User: What surface does this antibody Fv cover on its target, the molybdopterin synthase sulfur carrier subunit from the Bacteroidota/Chlorobiota group?

Target: MKINIRYFGPAREAVGIEIEEMIVSTGISVAGLRELLLEQHPHFSTLAGASRFAVNMDYALDSDIIPEGAEVAVIPPVAGG

Starting Fv: VH: QVQLVQSGAEVKKPGSSVKVSCKASGGYDGVLTISWVRQAPGQGLEWMGWIIVYDGDTNYAQKFQGRVIITADESSNTAYMELNSLKSEDTAVYYCAKGLNPRLIGGRLYPKHIFAIWGQGTMVTVSS VL: DIVLTQTPLSLPVSLGDQASISCRSSQSLLHSDGNNYLHWYLQKPGQSPKLLIYKASNRASGVPDRFSGSGSGTDFTLKISRVEAEDLGVYFCSQGLSSTSATFGAGTKLELK

Here is the predicted structure of the unmutated complex.
């Protein structure tokens, strides 16, 4: 299934792109996507555990399933700024 | 974690064909991309081609174009490499390897050739 | 096609030594995404290759921090800060800049003096 990923703030800087399209397995969880993004974007590794994921504009838990065609936001913690 | 298990060693005569299997297990949340890489005794590594298991799309190294056929069975997560018209110089260990998740550009998938997981290898001996 | 030249082809060491292996590419490996698509593998005797470093400088999972990769464009280096017995084997650099081609260097054999 296809999803769209948007990276904010330090995550955008670490990954080097703002928006990414991806094909992933149907039924992927937020946790599964986090692991896949760590594989793809090694500079994201320091932010990955502290970043929150939003699925279609709603903050999601690691156990939540990502629906087909979802917009996923990667939102790193805001430190001092 | 993904594991790749290959079929057993084969002894073949010149002019024949060989078909090696590579089964992926352990689940993968991205698109499974399998490359085939061979290594002649005492030699380096040589990339032969890839398949995207999800849609069956392939690409072959120019050296093997016309002799290699790579296929997949998505239901079993198994890739196959068939090499035709075998010669003695085709004697090698044949590896399958899983790449990272491919790029999606304009609706098309493009493998990245970063081989994170390798099968155990399959020795193919071509002799009279 | 892109040619990778490794030097040296054989690197005799004592345990505890630093080791440095060079890989030179005939073309730049810098992708438009800002990453260098040069990777390093270790093949221990009788084993399959194992990914050590990808995109020039990123350690694969489970790889000790004594391994480091550096370089950009056409010139790349793998360093081992203190060689251990488990590090012996053949090191290959590899490129995968486009989806239609992957090439490997000839290998560098890391072996005891």
């Amino acid at each position: 299934m296809k999803i769209n990923i948007r990276y904010f703030g330090p995550a955008r800087e670490a990954v080097g792109i703002e928006i990414e399209e991806m094909i992933v397995s149907t039924g992927i969880s937020v946790a599964g996507l986090r692991e896949l993004l760590l594989e793809q974007h090694p500079h994201f590794s320091t932010l990955a555990g502290a970043s929150r994921f939003a699925v279609n504009m709603d903050y999601a838990l690691d156990s939540d399933i990502i629906p087909e065609g979802a917009e996923v936001a990667v939102i790193p913690p805001v430190a001092g700024g | 974690q993904v594991q790749l298990v290959q079929s057993g060693a084969e002894v073949k005569k010149p002019g024949s064909s060989v078909k090696v299997s590579c089964k992926a297990s352990g689940g993968y949340d991205g698109v499974l991309t399998i490359s085939w890489v061979r290594q002649a005794p005492g030699q380096g590594l040589e990339w032969m081609g890839w398949i995207i298991v999800y849609d069956g799309d392939t690409n072959y190294a120019q050296k093997f174009q016309g002799r290699v056929i790579i296929t997949a069975d998505e239901s079993s997560n198994t890739a196959y490499m068939e090499l035709n018209s075998l010669k003695s110089e085709d004697t090698a260990v044949y590896y399958c390897a899983k790449g990272l998740n491919p790029r999606l550009i304009g609706g098309r998938l493009y493998p990245k050739h970063i081989f994170a997981i390798w099968g155990q290898g399959t020795m193919v001996t071509v002799s009279s | 096609d892109i040619v990778l030249t490794q030097t040296p082809l054989s690197l005799p060491v004592s345990l505890g030594d630093q080791a440095s292996i060079s890989c030179r590419s005939s073309q730049s490996l810098l992708h438009s995404d800002g990453n260098n698509y040069l990777h390093w593998y270790l093949q221990k005797p009788g084993q399959s290759p194992k990914l050590l470093i990808y995109k020039a400088s990123n350690r694969a999972s489970g790889v000790p921090d004594r391994f480091s990769g550096s370089g950009s464009g056409t010139d790349f280096t793998l360093k081992i800060s203190r060689v251990e017995a488990e590090d012996l084997g053949v090191y290959f650099c590899s490129q995968g800049l486009s989806s239609t081609s992957a090439t490997f260097g000839a290998g560098t054999k890391l072996e005891l003096k």

Expert: It covers a strand and loop running from E21 to I28, plus a helical patch bearing L36, E39, Q40 and P42. Every structure and binding outcome here is a computed prediction, not a measurement.

Binder residues are marked HC or LC for heavy or light chain, and unmarked residues are the target's. Numbering is sequential along each chain. Each variant is built from and compared with the incumbent, the best design so far.

User: What happens with HC Y28D and HC D29F?

Expert: The variant ranks worse. In the incumbent's CDR-H1, HC Y28 lies against L36 and hydrogen-bonds to E39, HC D29 rests on I28, and both backbones bond to S25. The variant has no reliable placement, so its contacts are unknown.

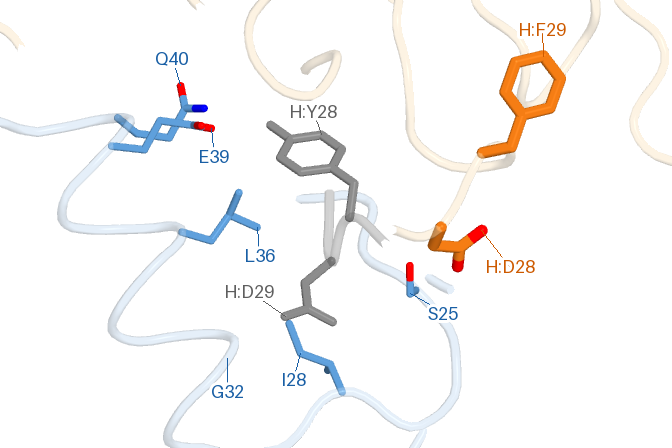
HC Y28D and HC D29F are overlaid on the incumbent's pose near S25, I28 and L36, with old side chains gray, new ones orange and target residues blue. Each close-up shows one of several predicted models, with close polar atoms joined by dashes; some don't hold up in repeat predictions, and the text doesn't count them.

User: And HC Y28E with LC N58R?

Expert: This pair ranks far worse. It replaces the ring on L36 and the CDR-L2 asparagine against P42, and no dependable pose emerges. Glutamate may be repelled by E39, but neither swap is isolated.

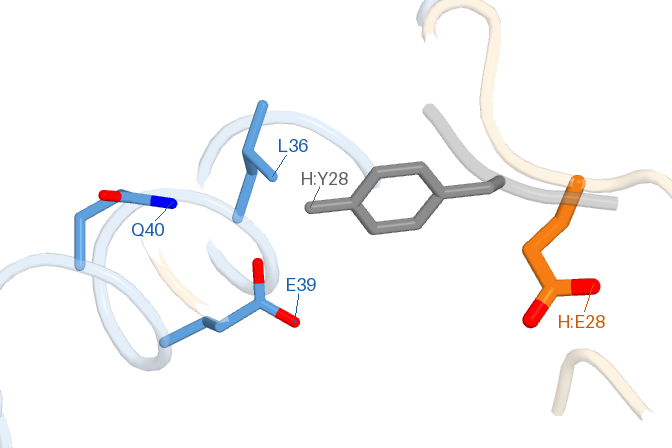
HC Y28E is superimposed on the incumbent's pose beside L36, E39 and Q40.

User: How about HC Y28N with HC G30R?

Expert: They are predicted to destabilize the complex greatly. The pose is uncertain, but asparagine lacks the ring that covers L36, and arginine may crowd the spot where HC G30 grazes I23, S25 and L36.

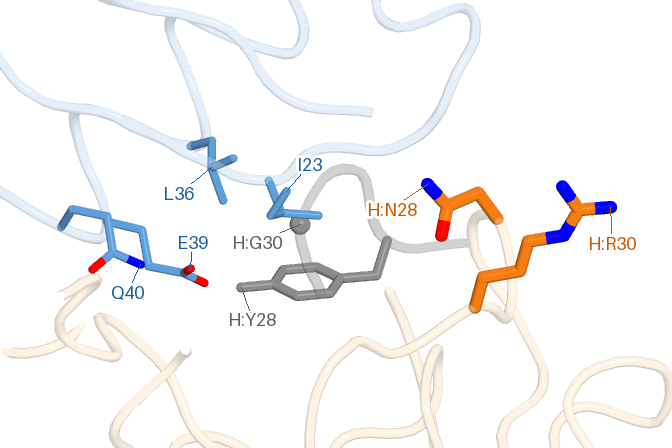
HC Y28N and HC G30R are laid onto the incumbent's pose near I23, L36 and E39.

User: What do HC Y28E and HC L104M do?

Expert: The result ranks much worse. HC L104 in CDR-H3 normally nestles against K2, E21, M22 and I23, so both the strand and helix contacts are altered at once. Without a trustworthy pose, the blame cannot be divided.

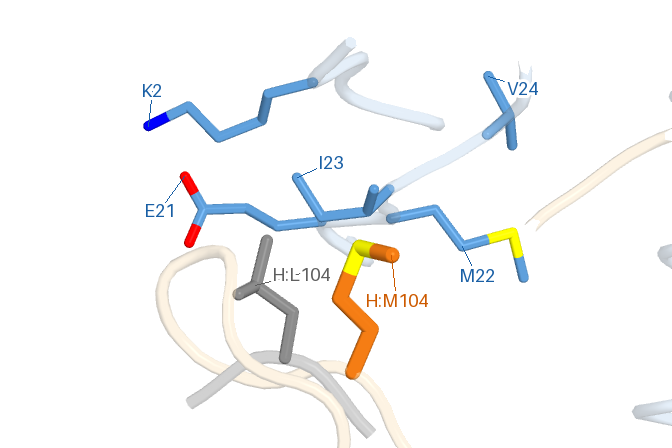
HC L104M is overlaid on the incumbent's pose by K2, E21, M22 and I23.

User: What about HC K112Q?

Expert: It ranks better and becomes the incumbent. Lysine and glutamine both hydrogen-bond to Q40 from this CDR-H3 position, so the contacts don't explain the gain. Possibly a neutral amide is cheaper to withdraw from water.

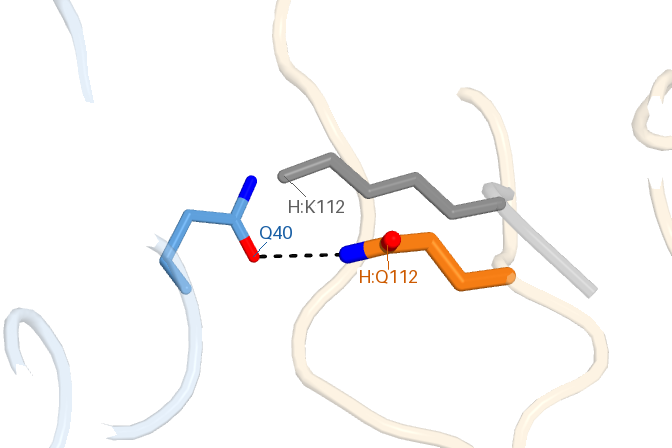
HC K112Q appears beside Q40.

User: And HC Y28H with LC N35S?

Expert: This variant ranks worse. Histidine keeps the backbone bond to S25 but loses L36 and E39, suggesting that the smaller ring cannot do tyrosine's job. The CDR-L1 swap also removes a faint contact with H43, which may contribute.

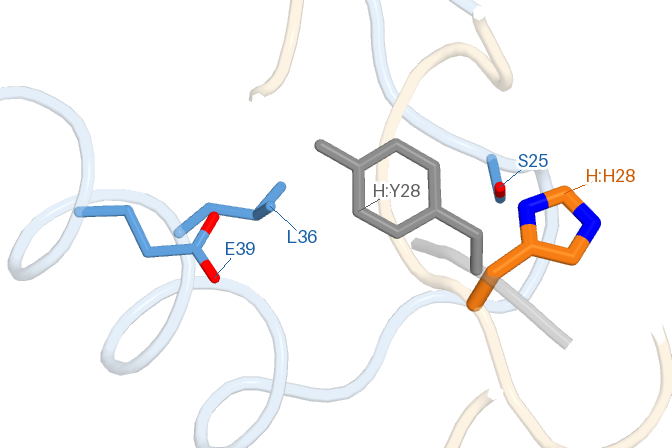
HC Y28H is shown with S25, L36 and E39.

User: How does HC L100K fare?

Expert: It is predicted to destabilize the complex. Like the CDR-H3 leucine, lysine lies against E39, and it adds a hydrogen bond to that residue's backbone, though no salt bridge. HC N101 gains contact with L36, but HC Q112 and LC K55 lose their bonds to Q40, which may outweigh the additions.

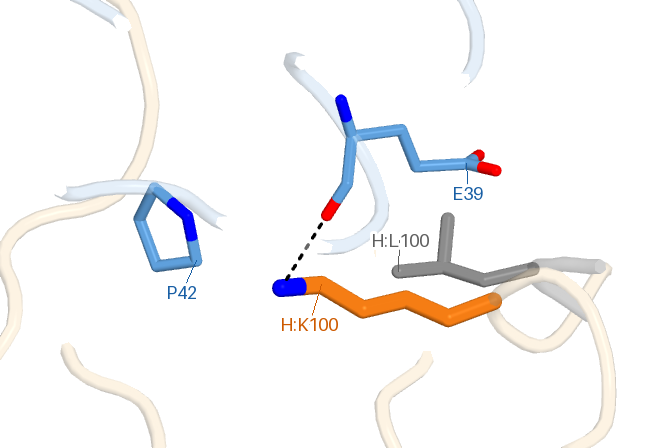
HC L100K appears with E39 and P42.

User: What about HC Y28T with HC N101T?

Expert: Together they rank worse. In CDR-H3, HC T101 replaces glancing contacts with packing and a backbone bond to Q40. HC T28 keeps its bond to S25 but gives up L36 and E39, plausibly the greater loss.

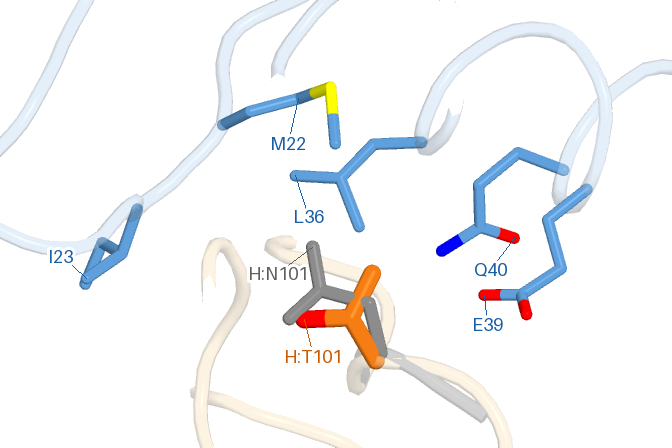
HC N101T is drawn among M22, I23, L36, E39 and Q40.

User: And HC D29L alone?

Expert: It ranks far worse. Aspartate sits against I28 and L36 while its backbone bonds to S25, whereas the leucine variant cannot be placed with confidence. Despite those hydrophobic neighbors, a short polar residue may be needed to shape the loop.

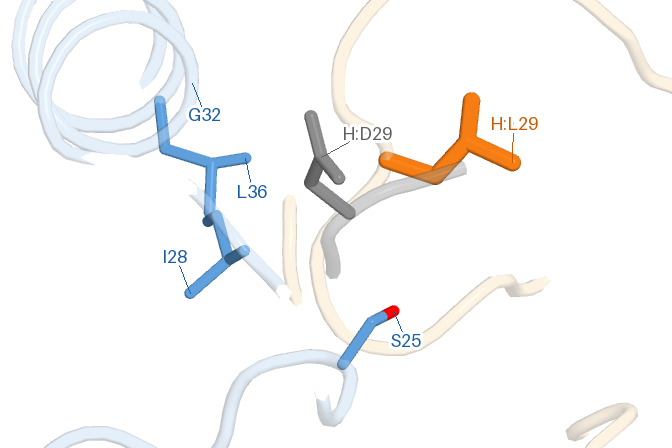
HC D29L is shown near S25, I28 and L36.

User: What comes of HC H113I with HC A116L?

Expert: These CDR-H3 swaps are predicted to stabilize the complex, and both carry forward. HC L116 reaches E39, which alanine does not, while HC position 113 has no lasting target contact either way. HC Y54 gains contact with I23 and the HC N101 backbone bonds to Q40, although HC Q112 loses its bond there. Added packing around E39 is a plausible cause, but the swaps share the credit.

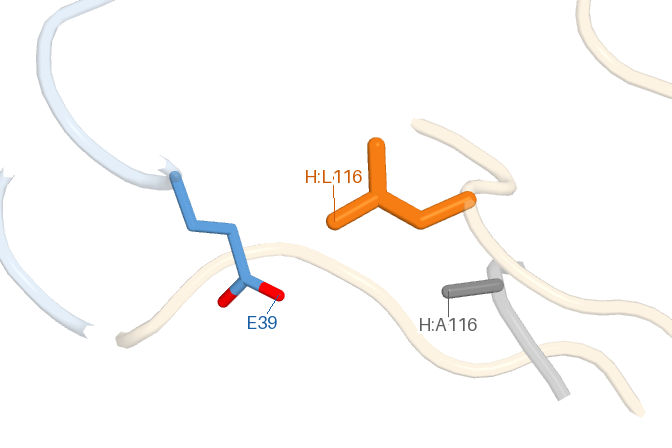
HC A116L appears beside E39.

User: What does HC G30P do?

Expert: A large destabilization is predicted. Glycine only brushes I23, S25 and L36, yet proline leaves no convincing pose. Its ring restricts the backbone and may distort the loop that meets S25.

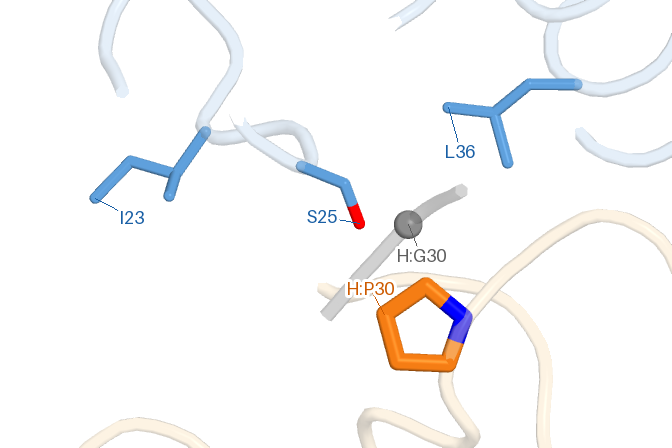
HC G30P is superimposed on the incumbent's pose near I23, S25 and L36.

User: And HC L100M with HC N101Q?

Expert: The ranking is essentially unchanged, so the incumbent stays. Methionine keeps the E39 contact and extends to Q40. Glutamine trades M22 packing and a backbone bond to Q40 for hydrogen bonds with I23 and E39, and HC Y28 gains packing against E39. The exchanges appear to balance.

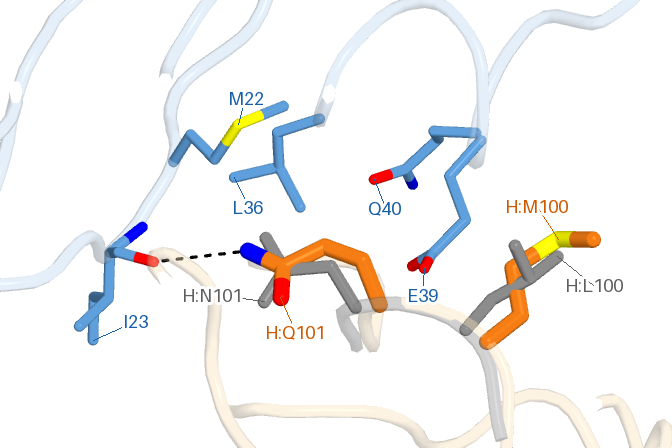
HC L100M and HC N101Q are drawn with M22, I23, E39 and Q40.

User: How about HC P111V with LC N58D?

Expert: They rank about level with the incumbent and are not kept. HC position 111 in CDR-H3 makes no stable target contact before or after. LC D58 retains P42 and adds packing and a hydrogen bond with H43. However, the pose shifts: HC Y28 leaves S25, L36 and E39 for G32 and E35, perhaps offsetting that gain.

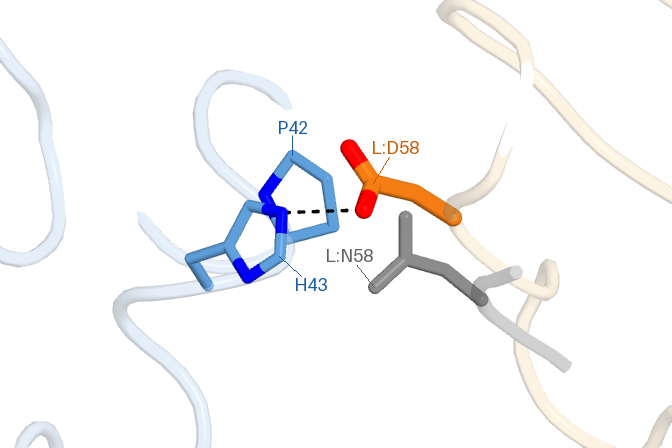
LC N58D is shown with P42 and H43.

User: What about HC K98R?

Expert: This swap ranks better and joins the incumbent. Arginine keeps the salt bridge from CDR-H3 to E39, while HC Y28 loses its hydrogen bond to that residue. The broad guanidinium group may suit the carboxylate better, though the contacts alone don't establish why.

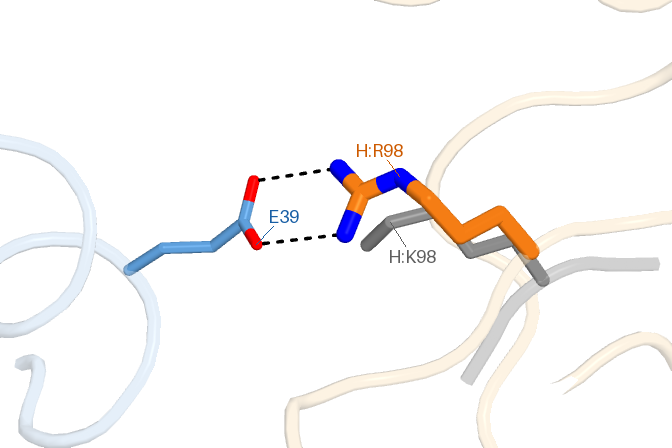
HC K98R appears next to E39.

User: And HC P102V with LC N58L?

Expert: That variant ranks far worse. HC V102 in CDR-H3 skims Q40, where proline has no regular contact, and LC L58 meets H43 as well as P42. LC K55, though, loses its bond to the Q40 backbone. That loss or a less rigid CDR-H3 could be responsible.

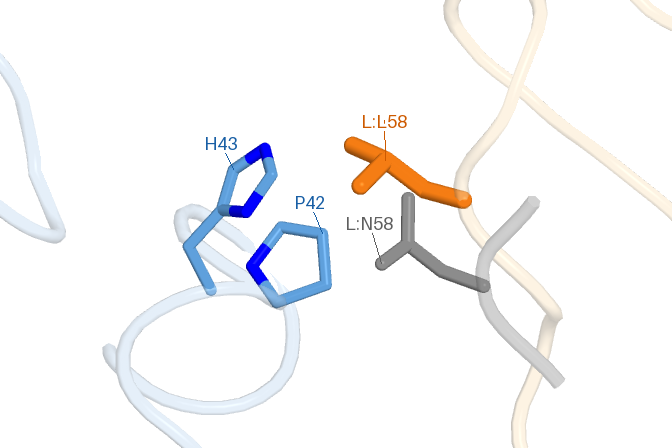
LC N58L is drawn beside P42 and H43.

User: What happens with HC L100A?

Expert: It is predicted to destabilize the complex sharply. Alanine scarcely reaches E39, and LC Y54 loses its bond to the E39 backbone, although HC Y28 regains its own bond to E39. Leucine's nonpolar bulk probably supports this part of the interface.

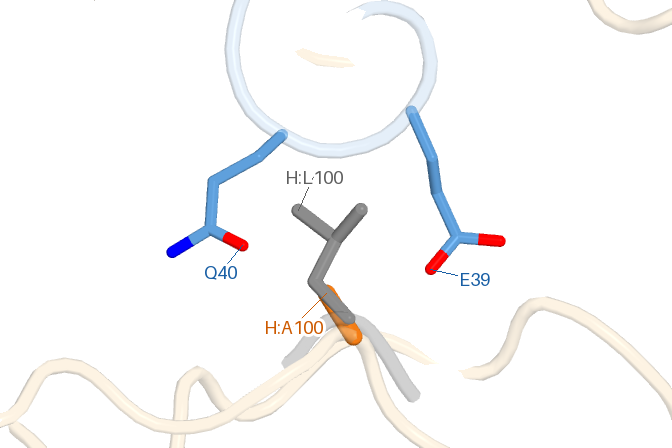
HC L100A is shown with E39 and Q40.

User: How do HC V31L and HC P102Y fare?

Expert: They rank much worse. HC V31 in CDR-H1 rests on I23, while HC P102 has no persistent target contact. Larger residues might crowd the strand or reshape CDR-H3, but the pose is too uncertain to tell.

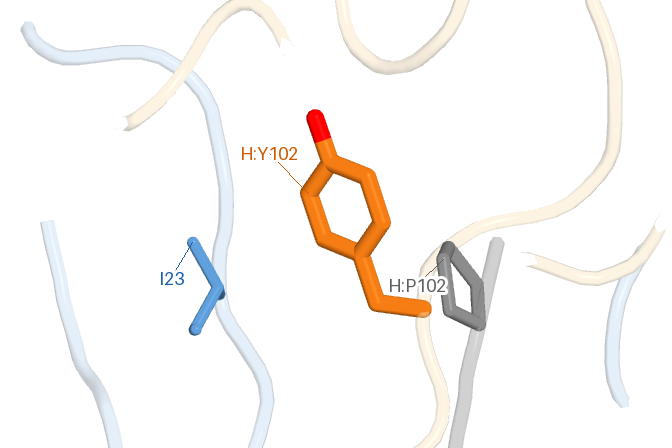
HC P102Y is overlaid on the incumbent's pose near I23.

User: Which design is best overall?

Expert: The one carrying HC K98R, HC K112Q, HC H113I and HC A116L. It ranks far better than the start, with moderate confidence in its predicted interface.

Final Fv: VH: QVQLVQSGAEVKKPGSSVKVSCKASGGYDGVLTISWVRQAPGQGLEWMGWIIVYDGDTNYAQKFQGRVIITADESSNTAYMELNSLKSEDTAVYYCARGLNPRLIGGRLYPQIIFLIWGQGTMVTVSS VL: DIVLTQTPLSLPVSLGDQASISCRSSQSLLHSDGNNYLHWYLQKPGQSPKLLIYKASNRASGVPDRFSGSGSGTDFTLKISRVEAEDLGVYFCSQGLSSTSATFGAGTKLELK

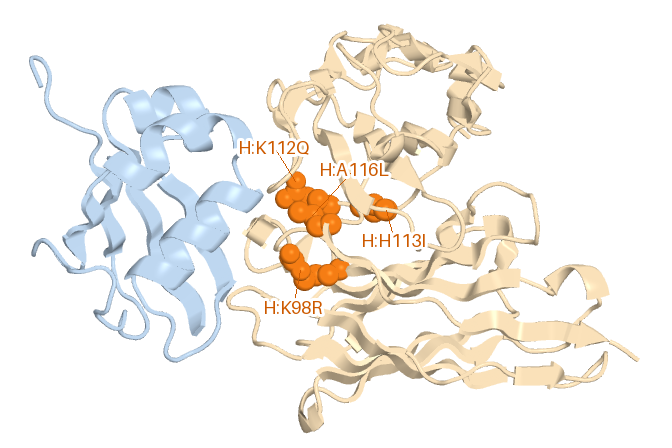
The final complex is shown with the target pale blue, the binder pale orange and side chains that differ from the start as orange spheres.

User: What does this target want from a binder?

Expert: At the helix, the predictions favor pairing E39 with arginine at HC 98 and flanking it with sizable nonpolar side chains, HC L100 and HC L116. Q40 takes hydrogen bonds from HC N101 and LC K55, while LC Y54 and LC N58 cover P42.

Along the strand, they favor hydrophobic cover for I23 from HC V31, HC Y54, HC L104 and HC L109. In CDR-H1, they favor HC Y28 against L36, with HC D29 and HC G30 apparently shaping the backbone that bonds to S25.

They disfavor leucine at HC 29, proline at HC 30, and alanine or lysine at HC 100. Every variant replacing HC Y28 or HC P102 also ranks worse, though always alongside another swap. An added contact is no guarantee of improvement, especially when established ones are lost.